# Side-chain replacements in a minibinder against a MerR-family regulator

## The starting design

The starting design is a helical minibinder of 63 residues, modelled with its second and third helices against a MerR-family transcriptional regulator from Actinomycetes.

Target sequence, possibly a single domain of the protein: MSEEQIIACALGGDEQADRTEQWRRLLTTAIRSEPVREGIRFVLPVEMSGQIATLAVAEQRCCPFFDFTLRLADGRLAFEVRAPAQAATLVADLFGT

Starting binder sequence: SDEEALKRLREAYDAKVEEARRLAREAGGGEEEARKILVVDGEYRRILWRRIVLEEKLERERN

A model of the two together, with the target as the first chain:
């Protein structure tokens, strides 16, 4: 566990609230969403990929147990987030619509 | 011991959930409001992360 990861997680609720709202803003552009094993899958316009990747990197620093997958194909982004069962509630609350 | 530490982490996790529920009720809300409190609570996330790490460690050591 790196010092930078600890510091990022400890910097307070304002930063986490901002990122949570950013997720909601971006994920409302999803064309569809569906449950998958241990997570949720979104299909978004491919133009959203940069912003999604930036947030995913930031989120993983605070929650290293998130597994993010981005697949760009056919003008679409397939974005998946998965986590261990202990974090299922957090996945639903953070990424659920 | 790791088992004792895990017990404390599970208790701390439950306490964060109950605190969020209490705060939500004081603001006139319910479970959805409590979840919004937890989602942005850094200590809740740290407790959850530490719990996951220790659960995985103890599972590996039970061979």
């Amino acid at each position: 566990m790196s010092e930078e990861q600890i510091i990022a997680c400890a910097l307070g609720g304002d930063e986490q609230a901002d990122r949570t709202e950013q997720w909601r803003r971006l994920l409302t552009t999803a064309i569809r969403s569906e449950p998958v094993r241990e997570g949720i899958r979104f299909v978004l316009p491919v133009e959203m990929s940069g912003q999604i990747a930036t947030l995913a990197v930031a989120e993983q620093r605070c929650c290293p147990f998130f597994d993010f997958t981005l697949r760009l194909a056919d003008g679409r982004l397939a974005f998946e987030v998965r986590a261990p069962a202990q974090a299922a509630t957090l996945v639903a609350d953070l990424f659920g619509t | 011991s790791d088992e004792e530490a895990l017990k404390r982490l599970r208790e701390a996790y439950d306490a964060k959930v109950e605190e969020a529920r209490r705060l939500a009720r004081e603001a006139g809300g319910g479970e959805e409001e409590a979840r919004k409190i937890l989602v942005v609570d850094g200590e809740y996330r740290r407790i959850l992360w530490r719990r996951i790490v220790l659960e995985e460690k103890l599972e590996r050591e039970r061979n």

On binder helix 2, Arg35 forms a salt bridge with target Asp93, while Val39 and Val40 together cover target Ala17, Thr20 and Asp93. On helix 3, Arg45 pairs with target Glu59, and Leu48, Trp49 and Ile52 gather around target Phe65. All structures and binding effects described here are computed, and would need confirming by experiment. Each variant is compared with its parent, the best design up to that point.

## Arginine 35 to glutamine, leucine 48 to valine and arginine 51 to tryptophan

Together, these replacements are predicted to compromise affinity. In the parent, Arg35 pairs with target Asp93, Leu48 lies against target Phe65, Gln86, Ala87 and Leu90, and Arg51 rests on target Gln86. The variant cannot be placed reliably on the target, and no single replacement can be blamed.

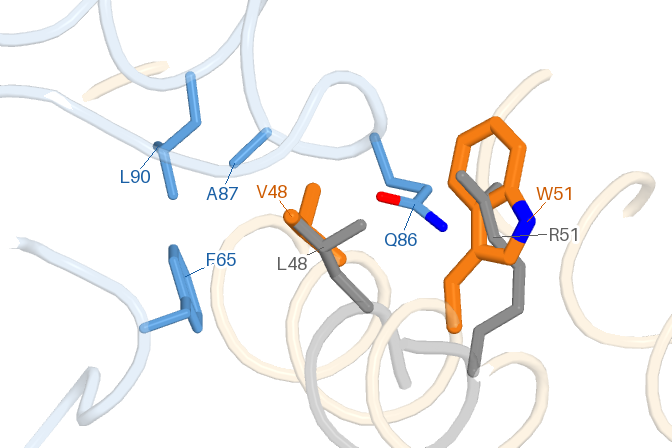
Leucine 48 to valine and arginine 51 to tryptophan, with old side chains gray, new ones orange, and target Phe65, Gln86, Ala87 and Leu90 blue. Each close-up shows one of several predicted models, with close polar atoms joined by dashes; the discussion ignores those that don't recur across predictions.

## Tryptophan 49 to glutamine

After changing tryptophan 49 to glutamine, the binder is expected to lose affinity relative to the parent. The tryptophan ring covers target Met1, Pro64 and Phe65, a nonpolar surface that a smaller, polar amide probably suits less well. The variant's own contacts are uncertain.

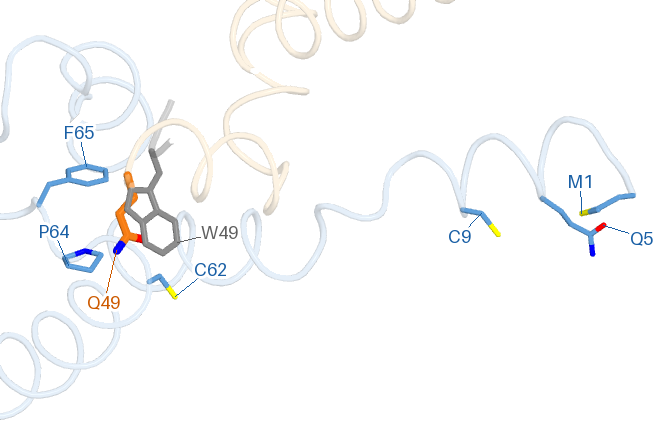
Tryptophan 49 to glutamine, near target Met1, Pro64 and Phe65.

## Arginine 46 to leucine

The change of arginine 46 to leucine helps predicted binding. The arginine touches target Cys9 and Ala10 and donates a hydrogen bond to the Cys9 backbone. Leucine instead meets target Met1 and Ile6, suggesting that nonpolar contact near the target's amino terminus is worth more than that bond. Leu46 is carried forward.

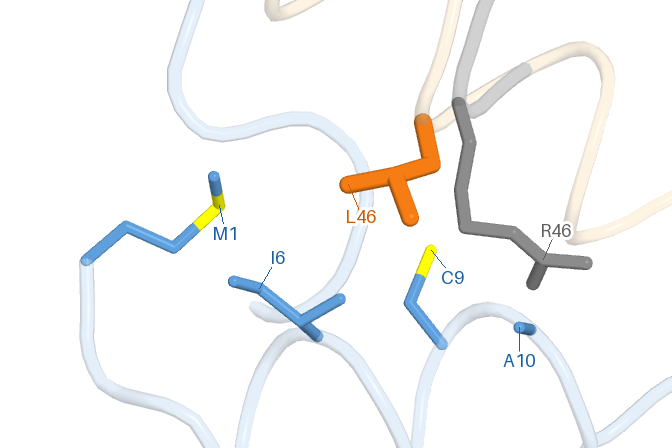
Arginine 46 to leucine, with target Met1, Ile6, Cys9 and Ala10.

## Arginine 51 to glutamine

The replacement of arginine 51 by glutamine boosts predicted affinity. Arginine leans on target Gln86, which glutamine only grazes. Binder Glu55 gains packing against Gln86, but Leu46 loses target Ile6, and Leu48 loses target Phe65 and Gln86. These contacts do not readily explain the gain. The variant becomes the parent.

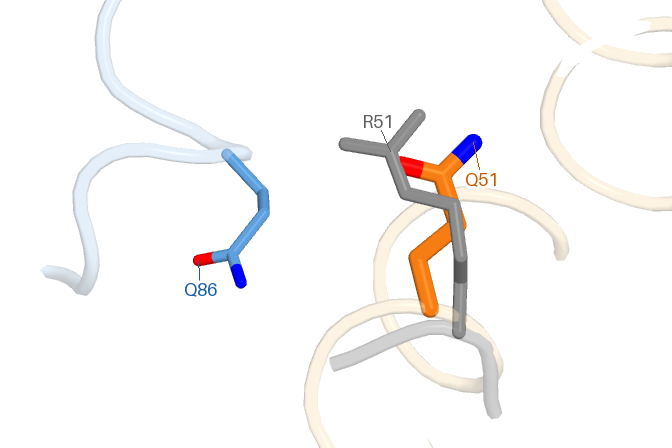
Arginine 51 to glutamine, beside target Gln86.

## Tryptophan 49 to aspartate

After changing tryptophan 49 to aspartate, the binder is expected to show a large loss in affinity. In this parent the ring contacts target Glu3, Ile6, Pro64 and Phe65. No dependable arrangement emerges for the variant, but a short carboxylate would plausibly leave the nonpolar patch uncovered and be repelled by Glu3.

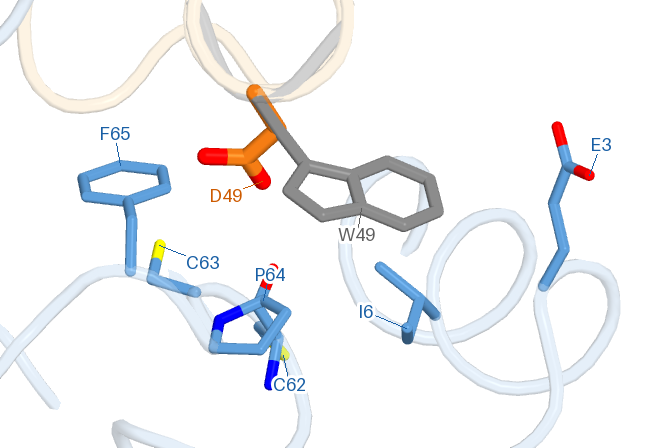
Tryptophan 49 to aspartate, laid onto the parent's pose near target Glu3, Ile6, Pro64 and Phe65.

## Tyrosine 44 to arginine

Changing tyrosine 44 to arginine severely hurts modelled binding. The tyrosine, on helix 3, only brushes target Thr89 and Leu90. Arginine lies against Leu90 and forms a salt bridge with target Asp93, while binder Leu48 gains contact with target Phe65, Gln86 and Ala87. The interface looks richer, so the contacts leave the loss unexplained.

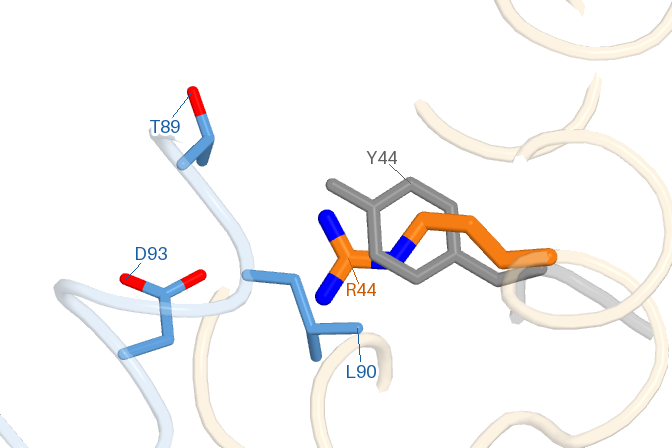
Tyrosine 44 to arginine, with target Thr89, Leu90 and Asp93.

## Arginine 35 to lysine, valine 39 to isoleucine and tryptophan 49 to glutamine

This combination greatly compromises predicted affinity. Lys35 touches target Asp93 without the former salt bridge, and Ile39 adds target Leu90 to the valine's contacts. Gln49 keeps target Pro64 and Phe65 but loses Glu3 and Ile6. Removing the tryptophan probably contributes, given its earlier cost alone, though the effects are not separated here.

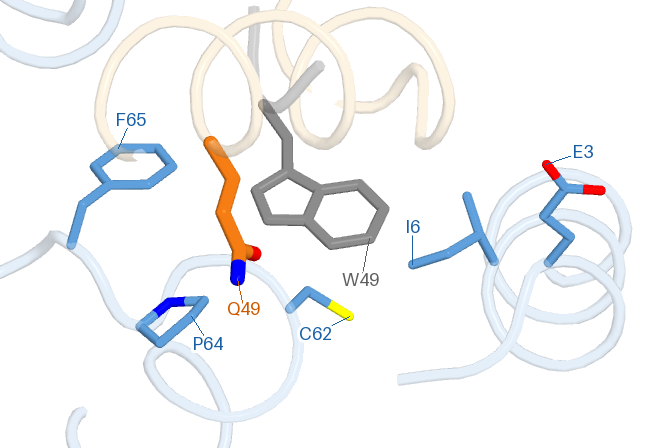
Tryptophan 49 to glutamine in the combined variant, near target Glu3, Ile6, Pro64 and Phe65.

## Glutamate 55 to threonine

After changing glutamate 55 to threonine, the binder is expected to roughly match the parent's affinity. Threonine keeps the hydrogen bond from helix 3 to target Gln86 but gives up the packing against it. The glutamate's length and charge therefore appear dispensable. With no gain, Glu55 stays.

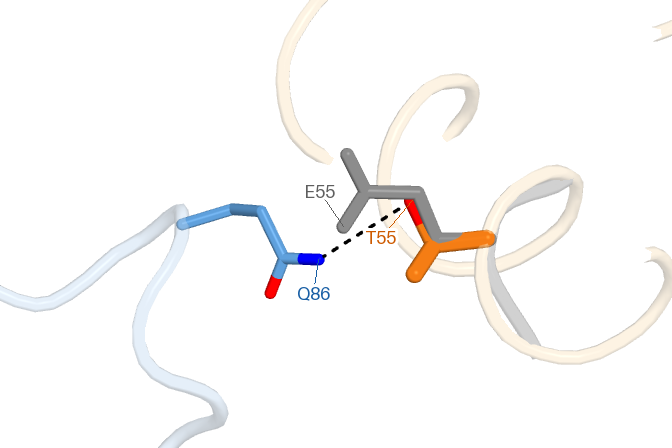
Glutamate 55 to threonine, beside target Gln86.

## Arginine 50 to lysine

The change of arginine 50 to lysine is about neutral for predicted binding. Arginine forms a salt bridge from helix 3 to target Glu3, whereas lysine finds no lasting partner. The bridge seems to add little, as is common for ion pairs exposed to water. The parent is retained.

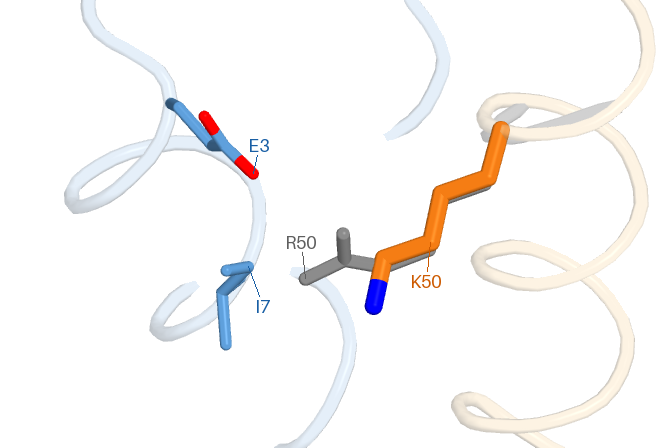
Arginine 50 to lysine, with target Glu3 and Ile7.

## Valine 40 to serine

Replacing valine 40 with serine sharply compromises computed affinity. Valine sits against Ala17 and Thr20 on a target helix, and serine reaches only Ala17. Although binder Val39 and Tyr44 gain packing on target Leu90, a small polar side chain probably cannot replace the valine's close nonpolar fit.

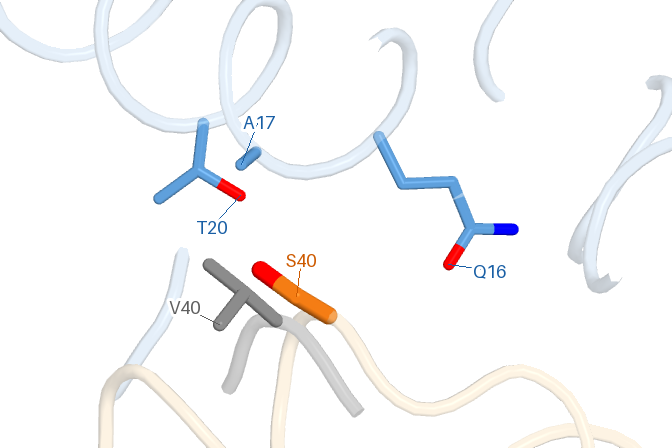
Valine 40 to serine, with target Gln16, Ala17 and Thr20.

## Valine 40 to leucine

After changing valine 40 to leucine, the binder is predicted to show much lower affinity than the parent. Leucine loses target Ala17 and only skims Thr20, and binder Arg45 loses its hydrogen bond to target Gln16. Taken with the serine result, this suggests that the site needs a particular size and shape as well as nonpolar character.

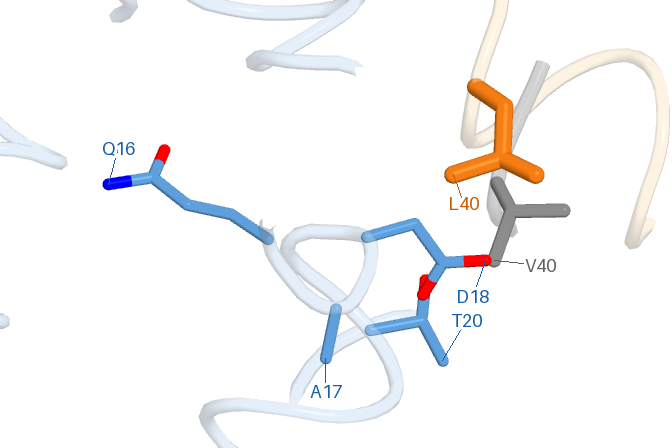
Valine 40 to leucine, with target Gln16, Ala17, Asp18 and Thr20.

## Tryptophan 49 to glutamine, with Leu46 and Gln51 present

Changing tryptophan 49 to glutamine hurts predicted binding in this parent too. Glutamine loses target Glu3 but touches Met1, Ile6, Pro64 and Phe65, and hydrogen bonds to the target backbone at Ile7 and Cys62. Meanwhile, binder Val40 and Arg45 lose packing on target Thr20 and Gln16, respectively. The new polar bonds apparently do not make up for the broad aromatic ring.

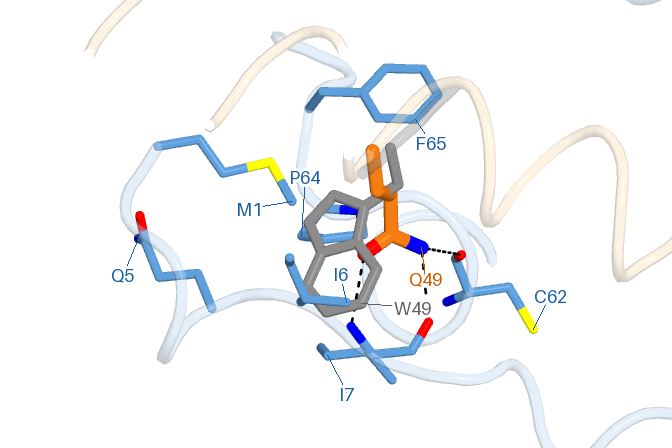
Tryptophan 49 to glutamine, among target Met1, Ile6, Ile7, Cys62, Pro64 and Phe65.

## Leucine 46 to histidine, leucine 48 to glutamate and glutamine 51 to serine

These replacements together are predicted to compromise affinity severely. In the parent, Leu46 touches target Ile7, Leu48 touches target Leu90, and Gln51 hardly reaches target Gln86. The variant has no trustworthy placement. Making both leucines polar is a plausible cause, but the individual effects are unknown.

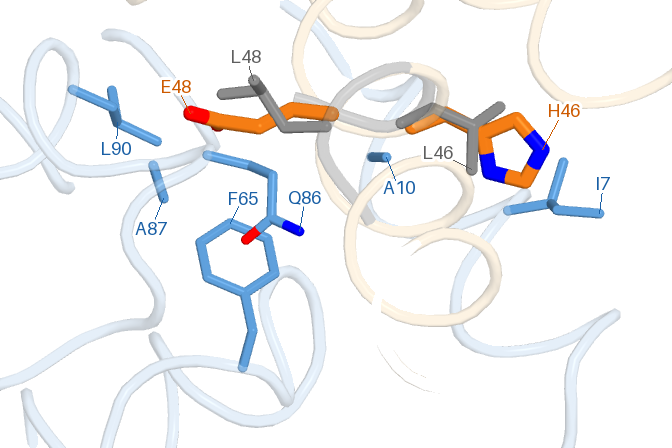
Leucine 46 to histidine and leucine 48 to glutamate, laid onto the parent's pose near target Ile7, Phe65 and Leu90.

## Arginine 35 to methionine, valine 39 to isoleucine and valine 40 to proline

After these replacements, the binder is expected to show a large loss in affinity. Met35 cannot form the salt bridge to target Asp93, Ile39 trades target Thr20 and Leu94 for Leu90, and Pro40 trades target Thr20 for Gln16. Proline also lacks the backbone amide hydrogen and may distort helix 2, although its effect is not isolated.

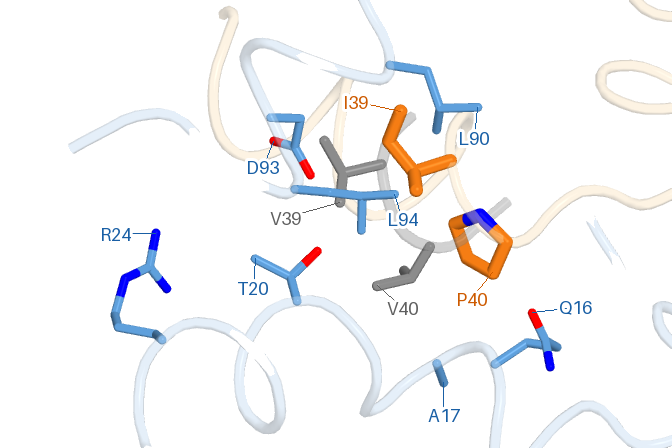
Valine 39 to isoleucine and valine 40 to proline, near target Gln16, Ala17, Thr20, Leu90 and Asp93.

## Tyrosine 44 to isoleucine

The change of tyrosine 44 to isoleucine badly hurts predicted binding. The light contact with target Thr89 and Leu90 disappears, and the binder shifts. Its Arg35 and Val39 leave target Asp93, while its Leu38 meets target Leu11 and Asp18. Since arginine also fares poorly here, the tyrosine ring may help to hold the binder's shape or orientation.

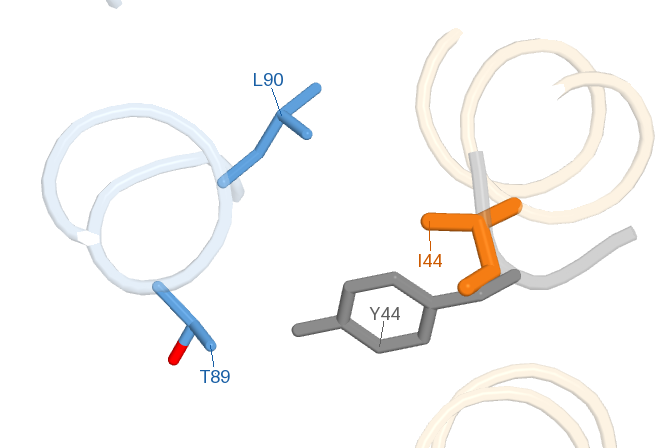
Tyrosine 44 to isoleucine, with target Thr89 and Leu90.

## Leucine 48 to isoleucine

Replacing leucine 48 with isoleucine leaves predicted affinity about the same. The parent's leucine contacts target Leu90, and isoleucine adds Phe65, Gln86 and Ala87. Binder Val39 also reaches Leu90. The site seems to accept either isomer, but the wider contact brings no clear benefit, and the parent is unchanged.

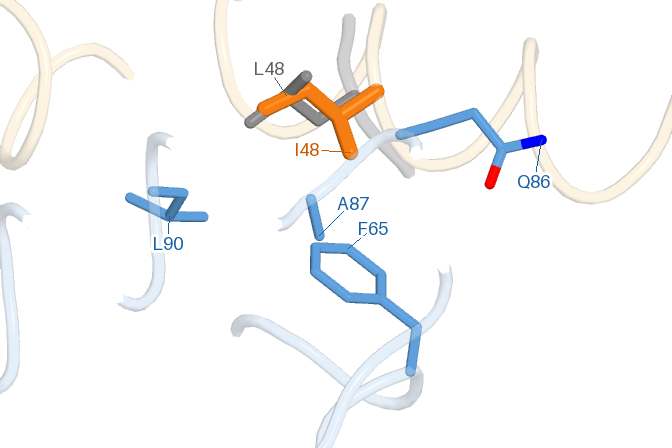
Leucine 48 to isoleucine, with target Phe65, Gln86, Ala87 and Leu90.

## Arginine 35 to lysine, valine 39 to isoleucine and leucine 48 to isoleucine

After these replacements, the binder is predicted to gain affinity over the parent. Lys35 stays against target Asp93 without the salt bridge. Ile39 keeps target Thr20, Asp93 and Leu94 and adds Leu90, while Ile48 spans target Phe65, Gln86, Ala87 and Leu90.

Fuller packing around target Leu90 may explain the gain. Ile48 alone is about neutral, and the other two replacements are not tested singly, so the credit belongs to the combination. All three are carried forward.

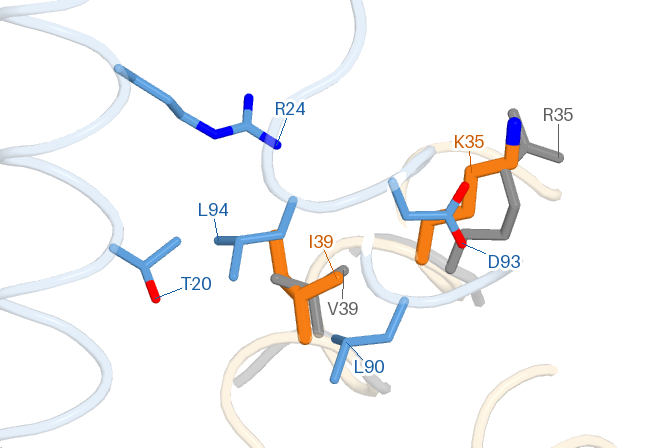
Valine 39 to isoleucine and arginine 35 to lysine, with target Thr20, Arg24, Leu90, Asp93 and Leu94.

## Tyrosine 13 to glutamine, glycine 42 to phenylalanine and isoleucine 48 to tyrosine

This set of changes greatly hurts modelled binding. In the parent, Tyr13 on helix 1 grazes target Thr89, Gly42 on helix 3 grazes target Ala10 and Gln16, and Ile48 fits against target Phe65, Gln86, Ala87 and Leu90. The variant's position is unresolved. The new rings could crowd the interface, or losing Tyr13 could disturb the binder's fold.

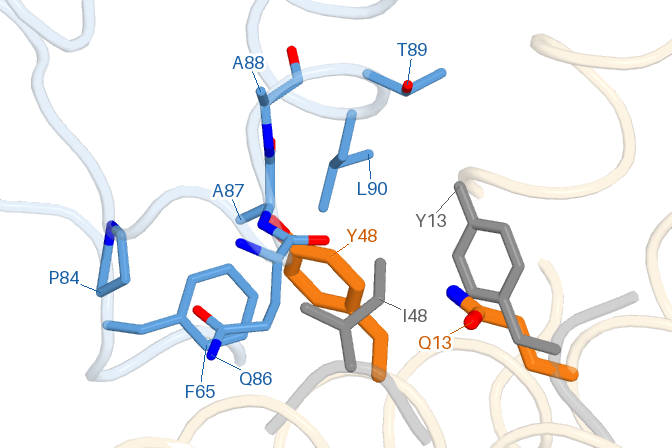
Isoleucine 48 to tyrosine and tyrosine 13 to glutamine, laid onto the parent's pose near target Phe65, Gln86, Thr89 and Leu90.

## The final design

The best design carries arginine 35 to lysine, valine 39 to isoleucine, arginine 46 to leucine, leucine 48 to isoleucine and arginine 51 to glutamine. It is predicted to bind far better than the starting design, and its interface is modelled with confidence.

Final binder sequence: SDEEALKRLREAYDAKVEEARRLAREAGGGEEEAKKILIVDGEYRLIIWRQIVLEEKLERERN

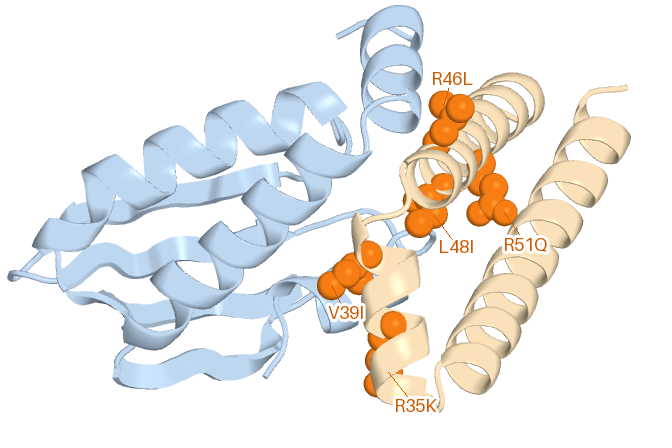
The whole final complex, with the target pale blue, the binder pale orange and the side chains that differ from the start as orange spheres.

## What this target wants from a binder

The predictions favor closely fitted nonpolar side chains on helices 2 and 3. Binder position 49 is best served by tryptophan, spread across target Ile6, Pro64 and Phe65, with leucine at 46 against target Ile6 and Ile7. Isoleucines at binder positions 39 and 48 meet target Leu90 and are favored in combination with Lys35. Position 40 prefers compact valine against target Ala17 and Thr20, and position 44 prefers tyrosine despite its modest contact. Binder Arg45, paired with target Glu59, and Ile52, against target Phe65, also line the interface but remain untested.

The polar binder positions 50 and 55 tolerate lysine and threonine, respectively, and glutamine is favored over arginine at 51. The predictions argue against smaller polar or acidic residues at 49, serine or leucine at 40, and arginine or isoleucine at 44. Proline at 40 and glutamate or tyrosine at 48 are also suspect, though seen only alongside other replacements. An added salt bridge or hydrogen bond does not by itself signal stronger predicted binding to this target.